# Variants of a minibinder against indole-3-pyruvate monooxygenase

The target is indole-3-pyruvate monooxygenase from Mesangiospermae.

Target sequence: MVNFNDQDFFSSKCVWVNGPVIVGAGPSGLAVGACLKEEGIPCVILEKSDCIASLWQKKTYDRLKLHLPKQFCQLPKFPFPQHYPEYPTKKQFIEYLESYARKFNINPRFNECVKFAKYDQSCKLWKVKTISPNGLEVEYICQWLVVATGENAEK

Starting binder: EGRIVFDLNPPDLRPVAEEIARNAGNPGFIRFASYLRMRIKLALANDPDVDREGLRRVLRRLEAILAAQ

Modelled complex:
Amino acid sequence: MVNFNDQDFFSSKCVWVNGPVIVGAGPSGLAVGACLKEEGIPCVILEKSDCIASLWQKKTYDRLKLHLPKQFCQLPKFPFPQHYPEYPTKKQFIEYLESYARKFNINPRFNECVKFAKYDQSCKLWKVKTISPNGLEVEYICQWLVVATGENAEK
Amino acid sequence: EGRIVFDLNPPDLRPVAEEIARNAGNPGFIRFASYLRMRIKLALANDPDVDREGLRRVLRRLEAILAAQ
């Protein structure tokens, strides 16, 4: 009987990204991804949950998303549909973000939780390690790191 | 697209070889190659179950890239 998971010892995939790594597929991450796509810059968006805008889909309080008019919530290069009310519902905002991702062909890597990110001064590269729910670890190597996990900074 | 996935167990040279042809002069890729060289050396030292000949072939290719820079 094997007491150790071989995958834990030697499971890391190593992924070179010829562009930024973006942590989080919320509104900020989608916006950065869209702008990079339009400039022809490759990137990888890492999202710990199984969907975009997971804070809005799984953990929002409905009252929060009604605080601002739609023009202040609008992301670059894709206005809200004209029929949306001045204060969109949670459902409308989620649908807008999903449409946004489709329009710019943004395909985050879901179920990849960033455990840590470390800048290696000798290589001048970011090392971003993720773990999936099944324990698979991946190490992303990139020159630029964008943290787009929202305003809910713990600590 | 814009990504190279390198799996160390088992090693696969084809994505690395293709990127060498496309990106040998890219300073970012050269730094990545140096990092990958170190990771392969660690795998050879610490993992008894790796494809040792496969990893040594990849290591030789990486060292050639680094020597040419």

All structures here are computed, and each effect comes from comparing modelled interfaces rather than from measurement.

## Round 1: R3→K/D47→H

R3, on the binder's strand, lies against target V15 and V44, near the like-charged R109. Binder loop residue D47 has no lasting contact. Should R3→K/D47→H be avoided?

Prediction: Not necessarily; it is neutral, and the starting design remains the baseline. K3 touches target V15 and V17, and H47 reaches target F10. Lysine keeps a positive charge beside R109, so any repulsion probably persists.

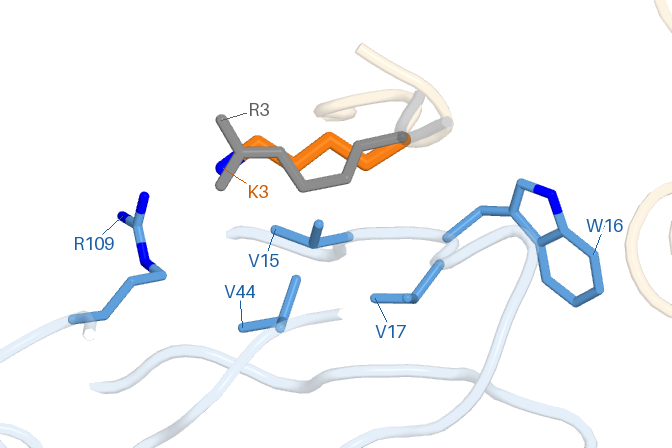
R3→K, with the old side chain gray, the new one orange, and target residues including V15, V17, V44 and R109 blue. In every panel, a dashed line is a polar contact in that particular model; the description keeps to bonds found in a majority of the models.

## Round 2: R31→M/R39→S

Both arginines sit on the binder's second helix. R31 touches target C123 and L125 and hydrogen-bonds to Q143 and the C123 backbone. R39 touches target C14 and forms a salt bridge with E139. Would R31→M/R39→S be a gain or a loss for predicted binding?

Prediction: A large loss. The binder can no longer be placed reliably on the target. Removing the arginines' polar contacts is a plausible cause, though neither replacement can be blamed alone.

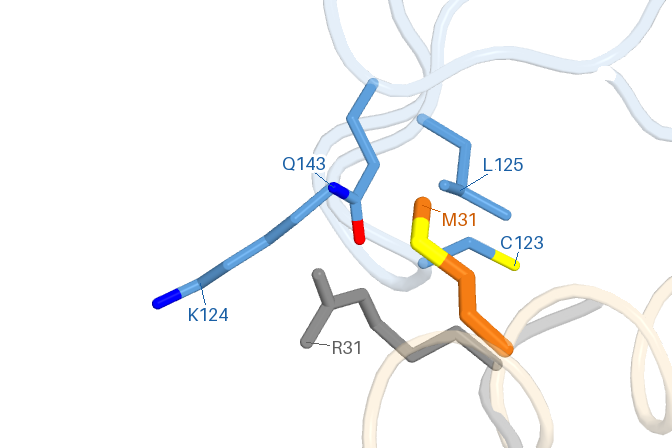
R31→M laid onto the earlier design's pose, beside target C123, K124, L125 and Q143.

## Round 3: F6→N/D47→N

Binder strand residue F6 shares a backbone hydrogen bond with target C14, while D47 has no regular partner. Should F6→N/D47→N be considered a downgrade from the baseline?

Prediction: Yes, a severe one, with no dependable bound arrangement. Asparagine could make the same backbone bond, but it is polar and less suited to strands, so it may unsettle this segment. A contribution from N47 cannot be excluded.

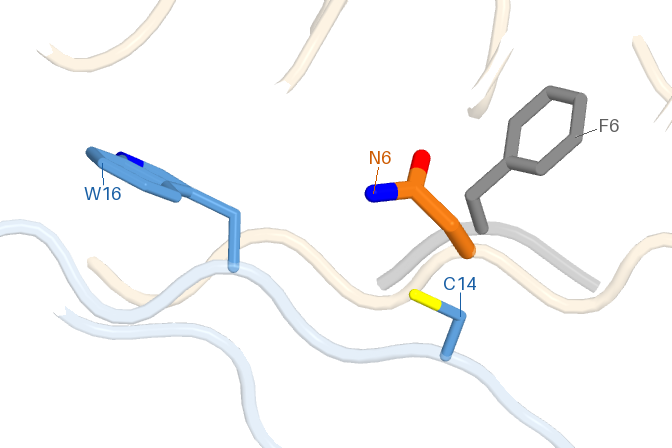
F6→N beside target C14 and W16.

## Round 4: L8→M

L8, in the loop after the binder's strand, makes no consistent target contact. Does L8→M undermine what the baseline already does well?

Prediction: No, it keeps pace, but is not carried forward. M8 rests against target S12, and their backbones hydrogen-bond. These contacts apparently add little.

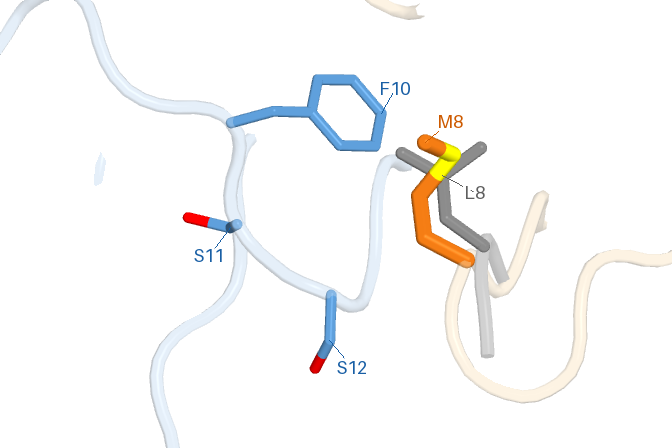
L8→M near target F10, S11 and S12.

## Round 5: R3→I

The binder's R3 touches target V15 and V44 while holding its charge near R109. Is R3→I bad news for predicted binding?

Prediction: No, it is good news, and this becomes the baseline. I3 sits against target V44, while binder R31 loses its bond to the target C123 backbone. Unlike lysine, isoleucine removes the positive charge, and its branched hydrocarbon probably suits a strand facing valines.

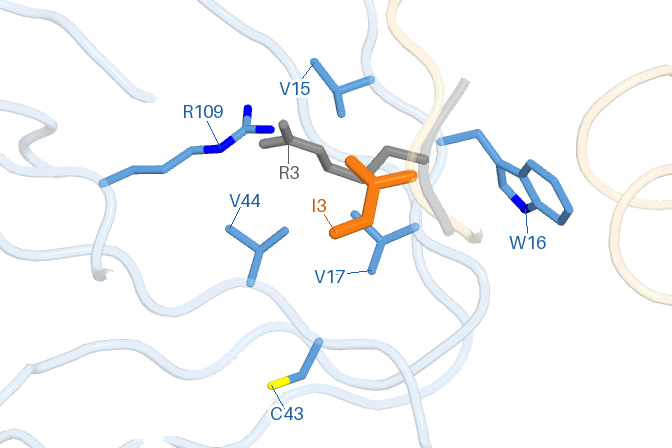
R3→I among target V15, V17, V44 and R109.

## Round 6: Y35→R

Y35, on the binder's second helix, lies against target K127 and I141 and hydrogen-bonds to E139. Should Y35→R be avoided?

Prediction: Yes, modelled binding drops. R35 trades those contacts for a hydrogen bond to target S122. Binder R31 leaves target L125 but regains its C123 bond, and binder N26 bonds to target N18. Tyrosine likely fits better because it offers both a flat packing surface and a hydroxyl.

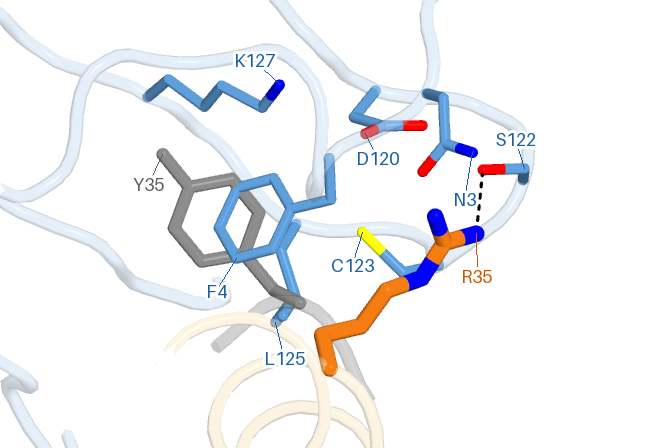
Y35→R with target D120, S122, C123 and K127.

## Round 7: G2→S

G2, just before the binder's strand, makes a backbone hydrogen bond with target N18. Would G2→S be a gain or a loss?

Prediction: A loss. S2 keeps that bond and touches target P42, and binder R31 recovers its bond to target C123. The contacts do not explain the decline; this position may need a backbone shape that glycine adopts more easily.

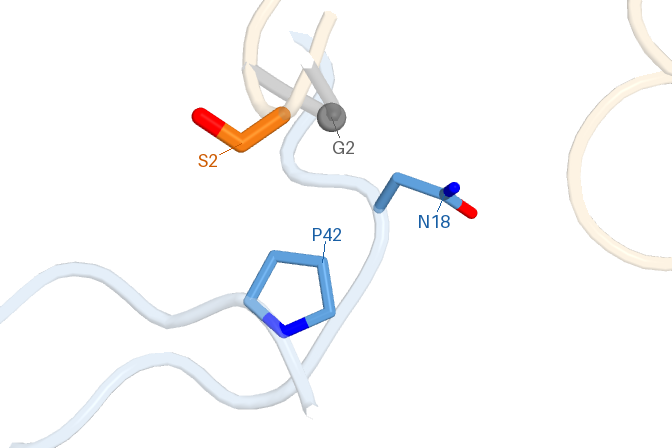
G2→S beside target N18 and P42.

## Round 8: I4→V/L42→H

Binder strand residue I4 meets target W16 through both its side chain and a backbone hydrogen bond. L42, on the second helix, has no stable contact. Is I4→V/L42→H a downgrade?

Prediction: No, an upgrade, and both replacements enter the baseline. V4 keeps the W16 contacts, and H42 finds no steady partner. Binder I3, N23 and R31 gain contacts with target V17, W16 and K124, respectively. The interface may settle more closely, but neither replacement can be credited separately.

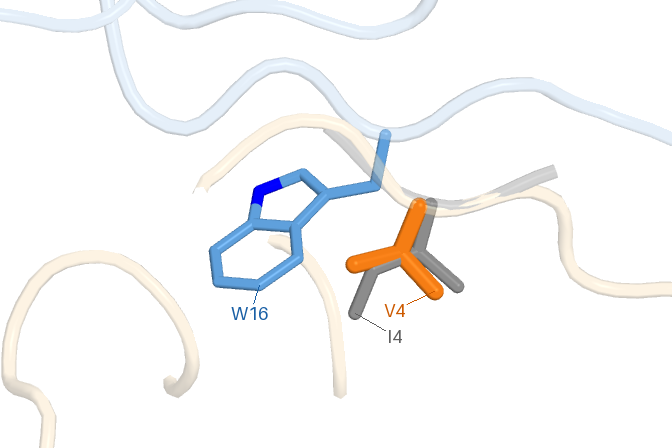
I4→V against target W16.

## Round 9: E1→W/G2→L

At the binder's tip, E1 grazes target P42 and G2 bonds to the target N18 backbone. Does E1→W/G2→L undermine the baseline?

Prediction: Yes, badly. W1 only brushes target N18. L2 keeps the backbone bond and touches target P42, C43 and V44, while binder I3 loses target V17. Extra contact evidently does not ensure a better fit, and glycine's flexibility may be missed, although W1 could also matter.

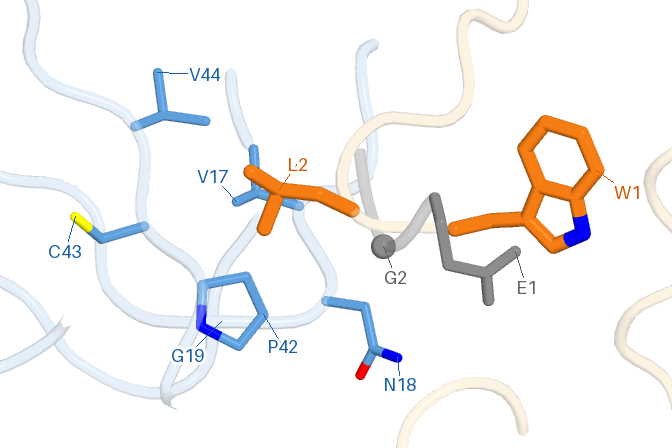
E1→W/G2→L near target N18, P42, C43 and V44.

## Round 10: G2→I/V5→Y

Binder G2 pairs with target N18, and strand residue V5 lightly contacts target C14 and V15. Is G2→I/V5→Y bad news?

Prediction: Yes, very bad news. I2 retains the pairing and meets target P42 and C43, while Y5 touches target V15 and hydrogen-bonds to R109. Binder I3 moves from target V17 to V15 and R109, and binder N23 and R31 lose target W16 and Q143, respectively. Replacing glycine is again a suspect, but tyrosine's share is unknown.

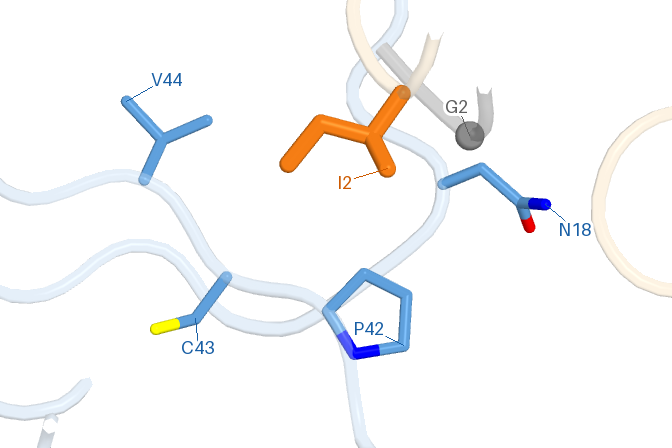
G2→I with target N18, P42, C43 and V44.

## Round 11: N23→F/F29→V

N23 on the binder's first helix and F29 on its second both touch target W16. Should N23→F/F29→V be avoided?

Prediction: Yes, expected binding falls sharply. V29 still reaches W16, but F23 has no lasting contact. Binder L8 loses a backbone bond to target S12, and R31 loses a bond to target K124 and contact with Q143. The pair probably encloses the tryptophan less well, and valine is also a poor helix former.

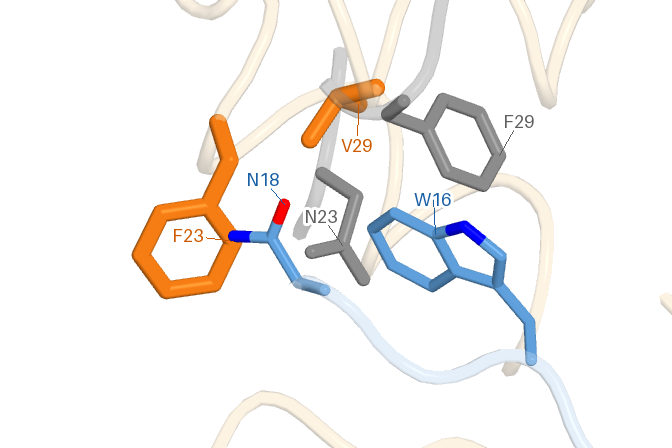
N23→F/F29→V around target W16 and N18.

## Round 12: V4→I/F29→Y

Binder V4 and F29 both lean on target W16, with V4 also bonded to its backbone. Would V4→I/F29→Y be a gain or a loss?

Prediction: A gain, and both are kept. The restored I4 holds the same contacts, while Y29 spans target W16 and N18. Binder F6 exchanges target W16 for C14 and I141, L8 reaches target C14, and I3 loses target V17 and V44. Tyrosine may help by extending a ring toward polar N18, though its effect is not isolated.

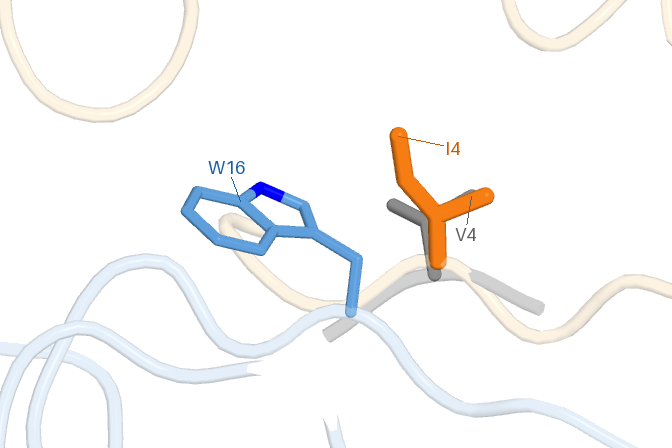
V4→I beside target W16.

## Round 13: F32→L

F32, on the binder's second helix, also rests on target W16. Should F32→L count as a downgrade?

Prediction: Yes, a downgrade. L32 still touches W16, but binder F6 loses target I141. With these neighbours, the smaller side chain may support the hydrophobic cluster less well.

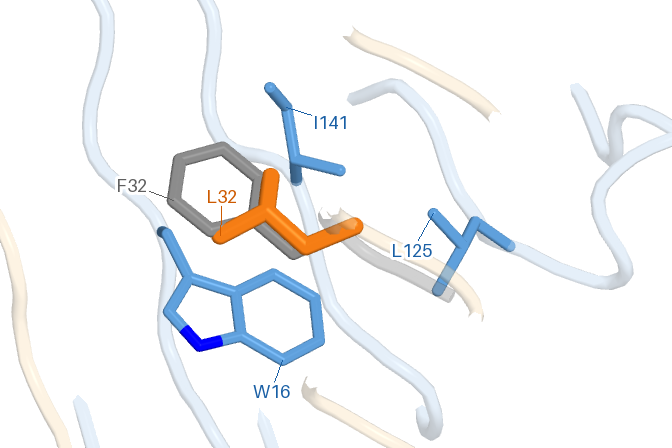
F32→L among target W16, L125 and I141.

## Round 14: G2→Y/H42→R

Binder G2 bonds to target N18, and H42 just skims target F4. Does G2→Y/H42→R undermine the baseline's strengths?

Prediction: Yes, it undermines them. Y2 keeps the bond and touches target P42, and R42 forms a salt bridge with target D8. Binder L8, R39 and A43 gain target F9, while N26 loses its bond to target N18. Since serine alone is unfavorable at position 2, losing glycine may outweigh the additions.

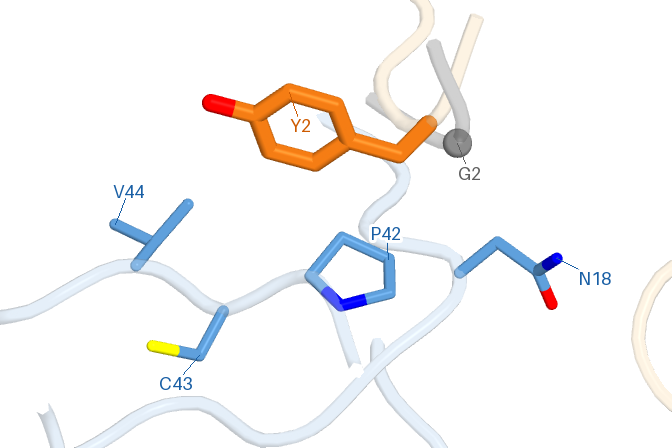
G2→Y near target N18, P42, C43 and V44.

## Round 15: V5→E/L8→M

Binder V5 lies against target V15, while L8 touches target C14 and bonds to the S12 backbone. Is V5→E/L8→M bad news for modelled binding?

Prediction: No, it is good news, and both join the baseline. E5 keeps V15 and adds a salt bridge with target R109; M8 retains only the S12 bond. Binder D7 forms a salt bridge with target K13, and binder I3 and M38 reach target V44 and F10, respectively. L8→M alone is neutral in the starting design, so matching R109's charge is the likelier cause.

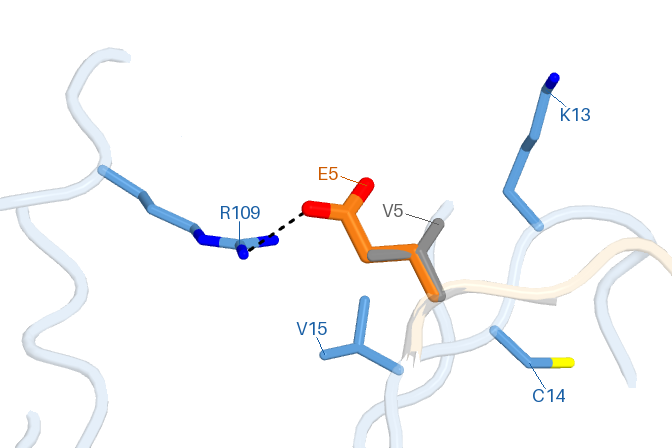
V5→E with target K13, C14, V15 and R109.

## Round 16: F32→Y/Y35→R

Binder F32 contacts target W16, while Y35 engages target K127, I141 and E139. Should F32→Y/Y35→R be avoided?

Prediction: Yes, computed binding drops steeply, and the binder shifts position. Y32 touches target W16 and L125. R35 forms a salt bridge with target D120 and contacts S122 and C123, but lies near positive K127. Despite gains elsewhere, binder I4 and E5 lose their packing against target W16 and V15. Arginine at 35 is already unfavorable alone, and the shift may compound the cost.

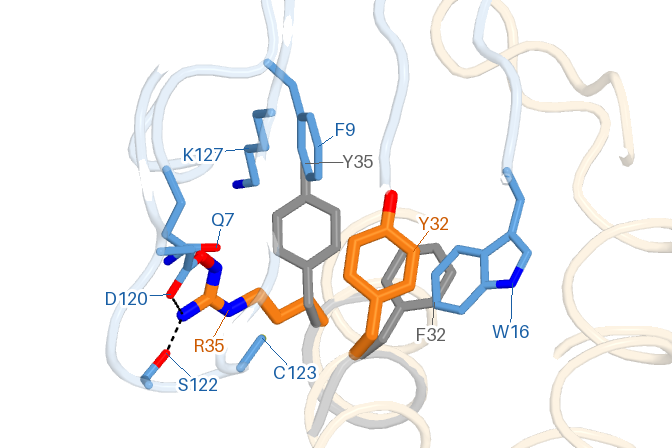
F32→Y/Y35→R, with the old binder laid onto the new pose, near target W16, D120, S122 and K127.

## Round 17: I4→L/F32→L

The binder's I4 and F32 meet target W16 from strand and helix. Would I4→L/F32→L be a gain or a loss?

Prediction: Neither one, so the baseline stands. L4 preserves the packing and backbone bond, and L32 touches target W16 and I141. Elsewhere, contacts with target C14 and Q143 appear as others with N18, F10 and S11 disappear. F32→L alone is costly in round 13, so its effect seems to depend on its surroundings, perhaps binder L4 or M8.

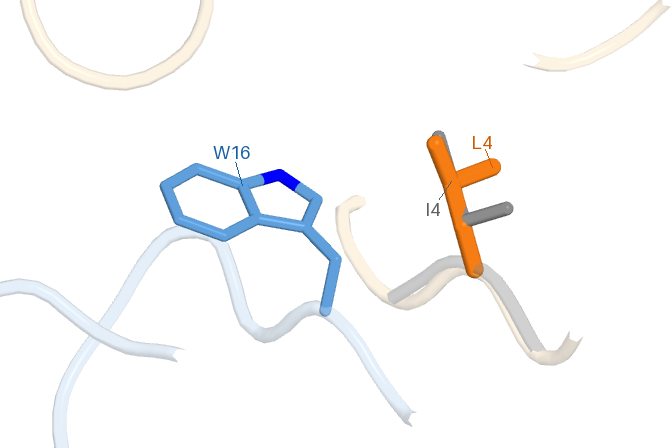
I4→L against target W16.

## Round 18: M38→R/R52→K

M38, on the binder's second helix, touches target F10. R52, on the third, has no regular contact. Is M38→R/R52→K a downgrade?

Prediction: No, essentially a lateral move, and it is not kept. R38 leaves F10 for a salt bridge with target D120 and a hydrogen bond to S122, near like-charged K127. Binder H42 stops resting against target Q7. Repulsion and lost packing may offset the new bonds.

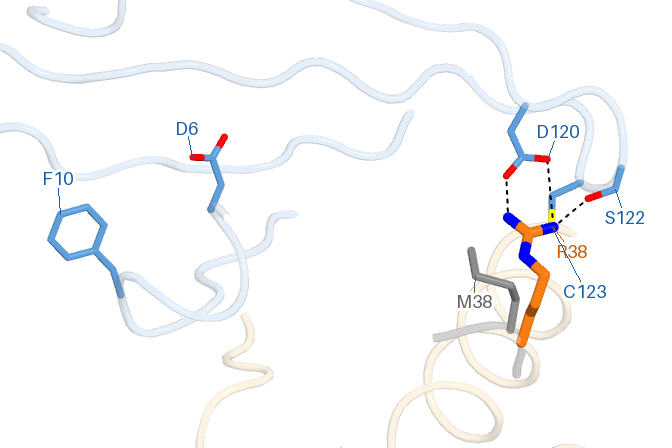
M38→R near target F10, D120 and S122.

## Round 19: M38→R

Here binder M38, which lies against target F10, is replaced alone. Does M38→R undermine the baseline?

Prediction: No, it keeps pace, and M38 stays. R38 again bonds to target D120 and S122 near K127. This suggests an even trade at position 38, with R52→K contributing little in the previous round.

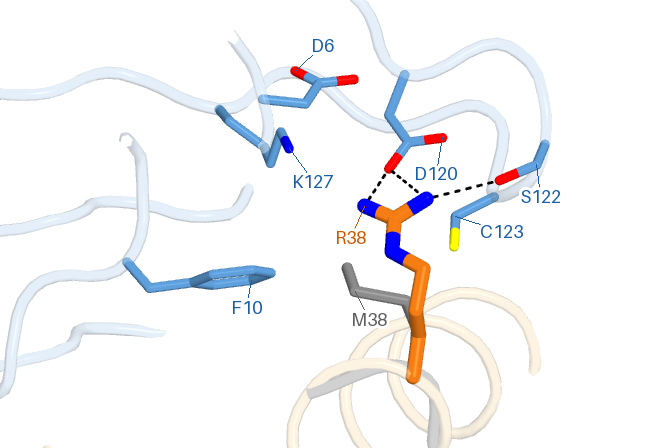
M38→R with target F10, D120, S122 and K127.

## What does this target want from a binder?

The best design comes from round 15 and is predicted to bind far better than the start. It carries R3→I/V5→E/L8→M/F29→Y/L42→H.

Final binder: EGIIEFDMNPPDLRPVAEEIARNAGNPGYIRFASYLRMRIKHALANDPDVDREGLRRVLRRLEAILAAQ

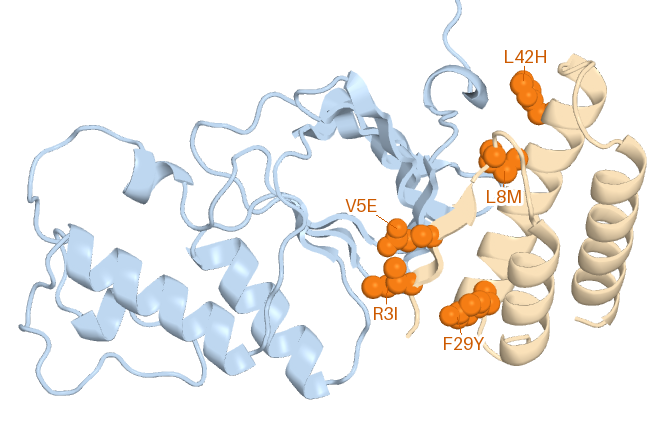
The final complex, with the target pale blue, the binder pale orange and side chains that differ from the start as orange spheres.

The predictions favor an extended binder segment whose backbone at positions 2, 4, 6 and 8 pairs with target N18, W16, C14 and S12. Along it, they favor glycine at 2, an uncharged hydrophobic residue at 3, an aliphatic one at 4, and keeping phenylalanine at 6. Acidic residues at 5 and 7 complement target R109 and K13.

On the second helix, they favor aromatic Y29 and F32 around target W16, and Y35 against target K127, I141 and E139. Binder R31 lies on target K124 and L125, R39 pairs with target E139, and M38 and H42 cover target F10. Positions 8 and 38 tolerate the alternatives tried.

The predictions argue against a side chain at 2, a positive charge at 3, arginine at 35, removing R31 and R39 together, and the pairs F6→N/D47→N and N23→F/F29→V. Leucine at 32 is tolerated in only one of the two settings tried. Added contacts, even salt bridges, need to be weighed against the packing they displace.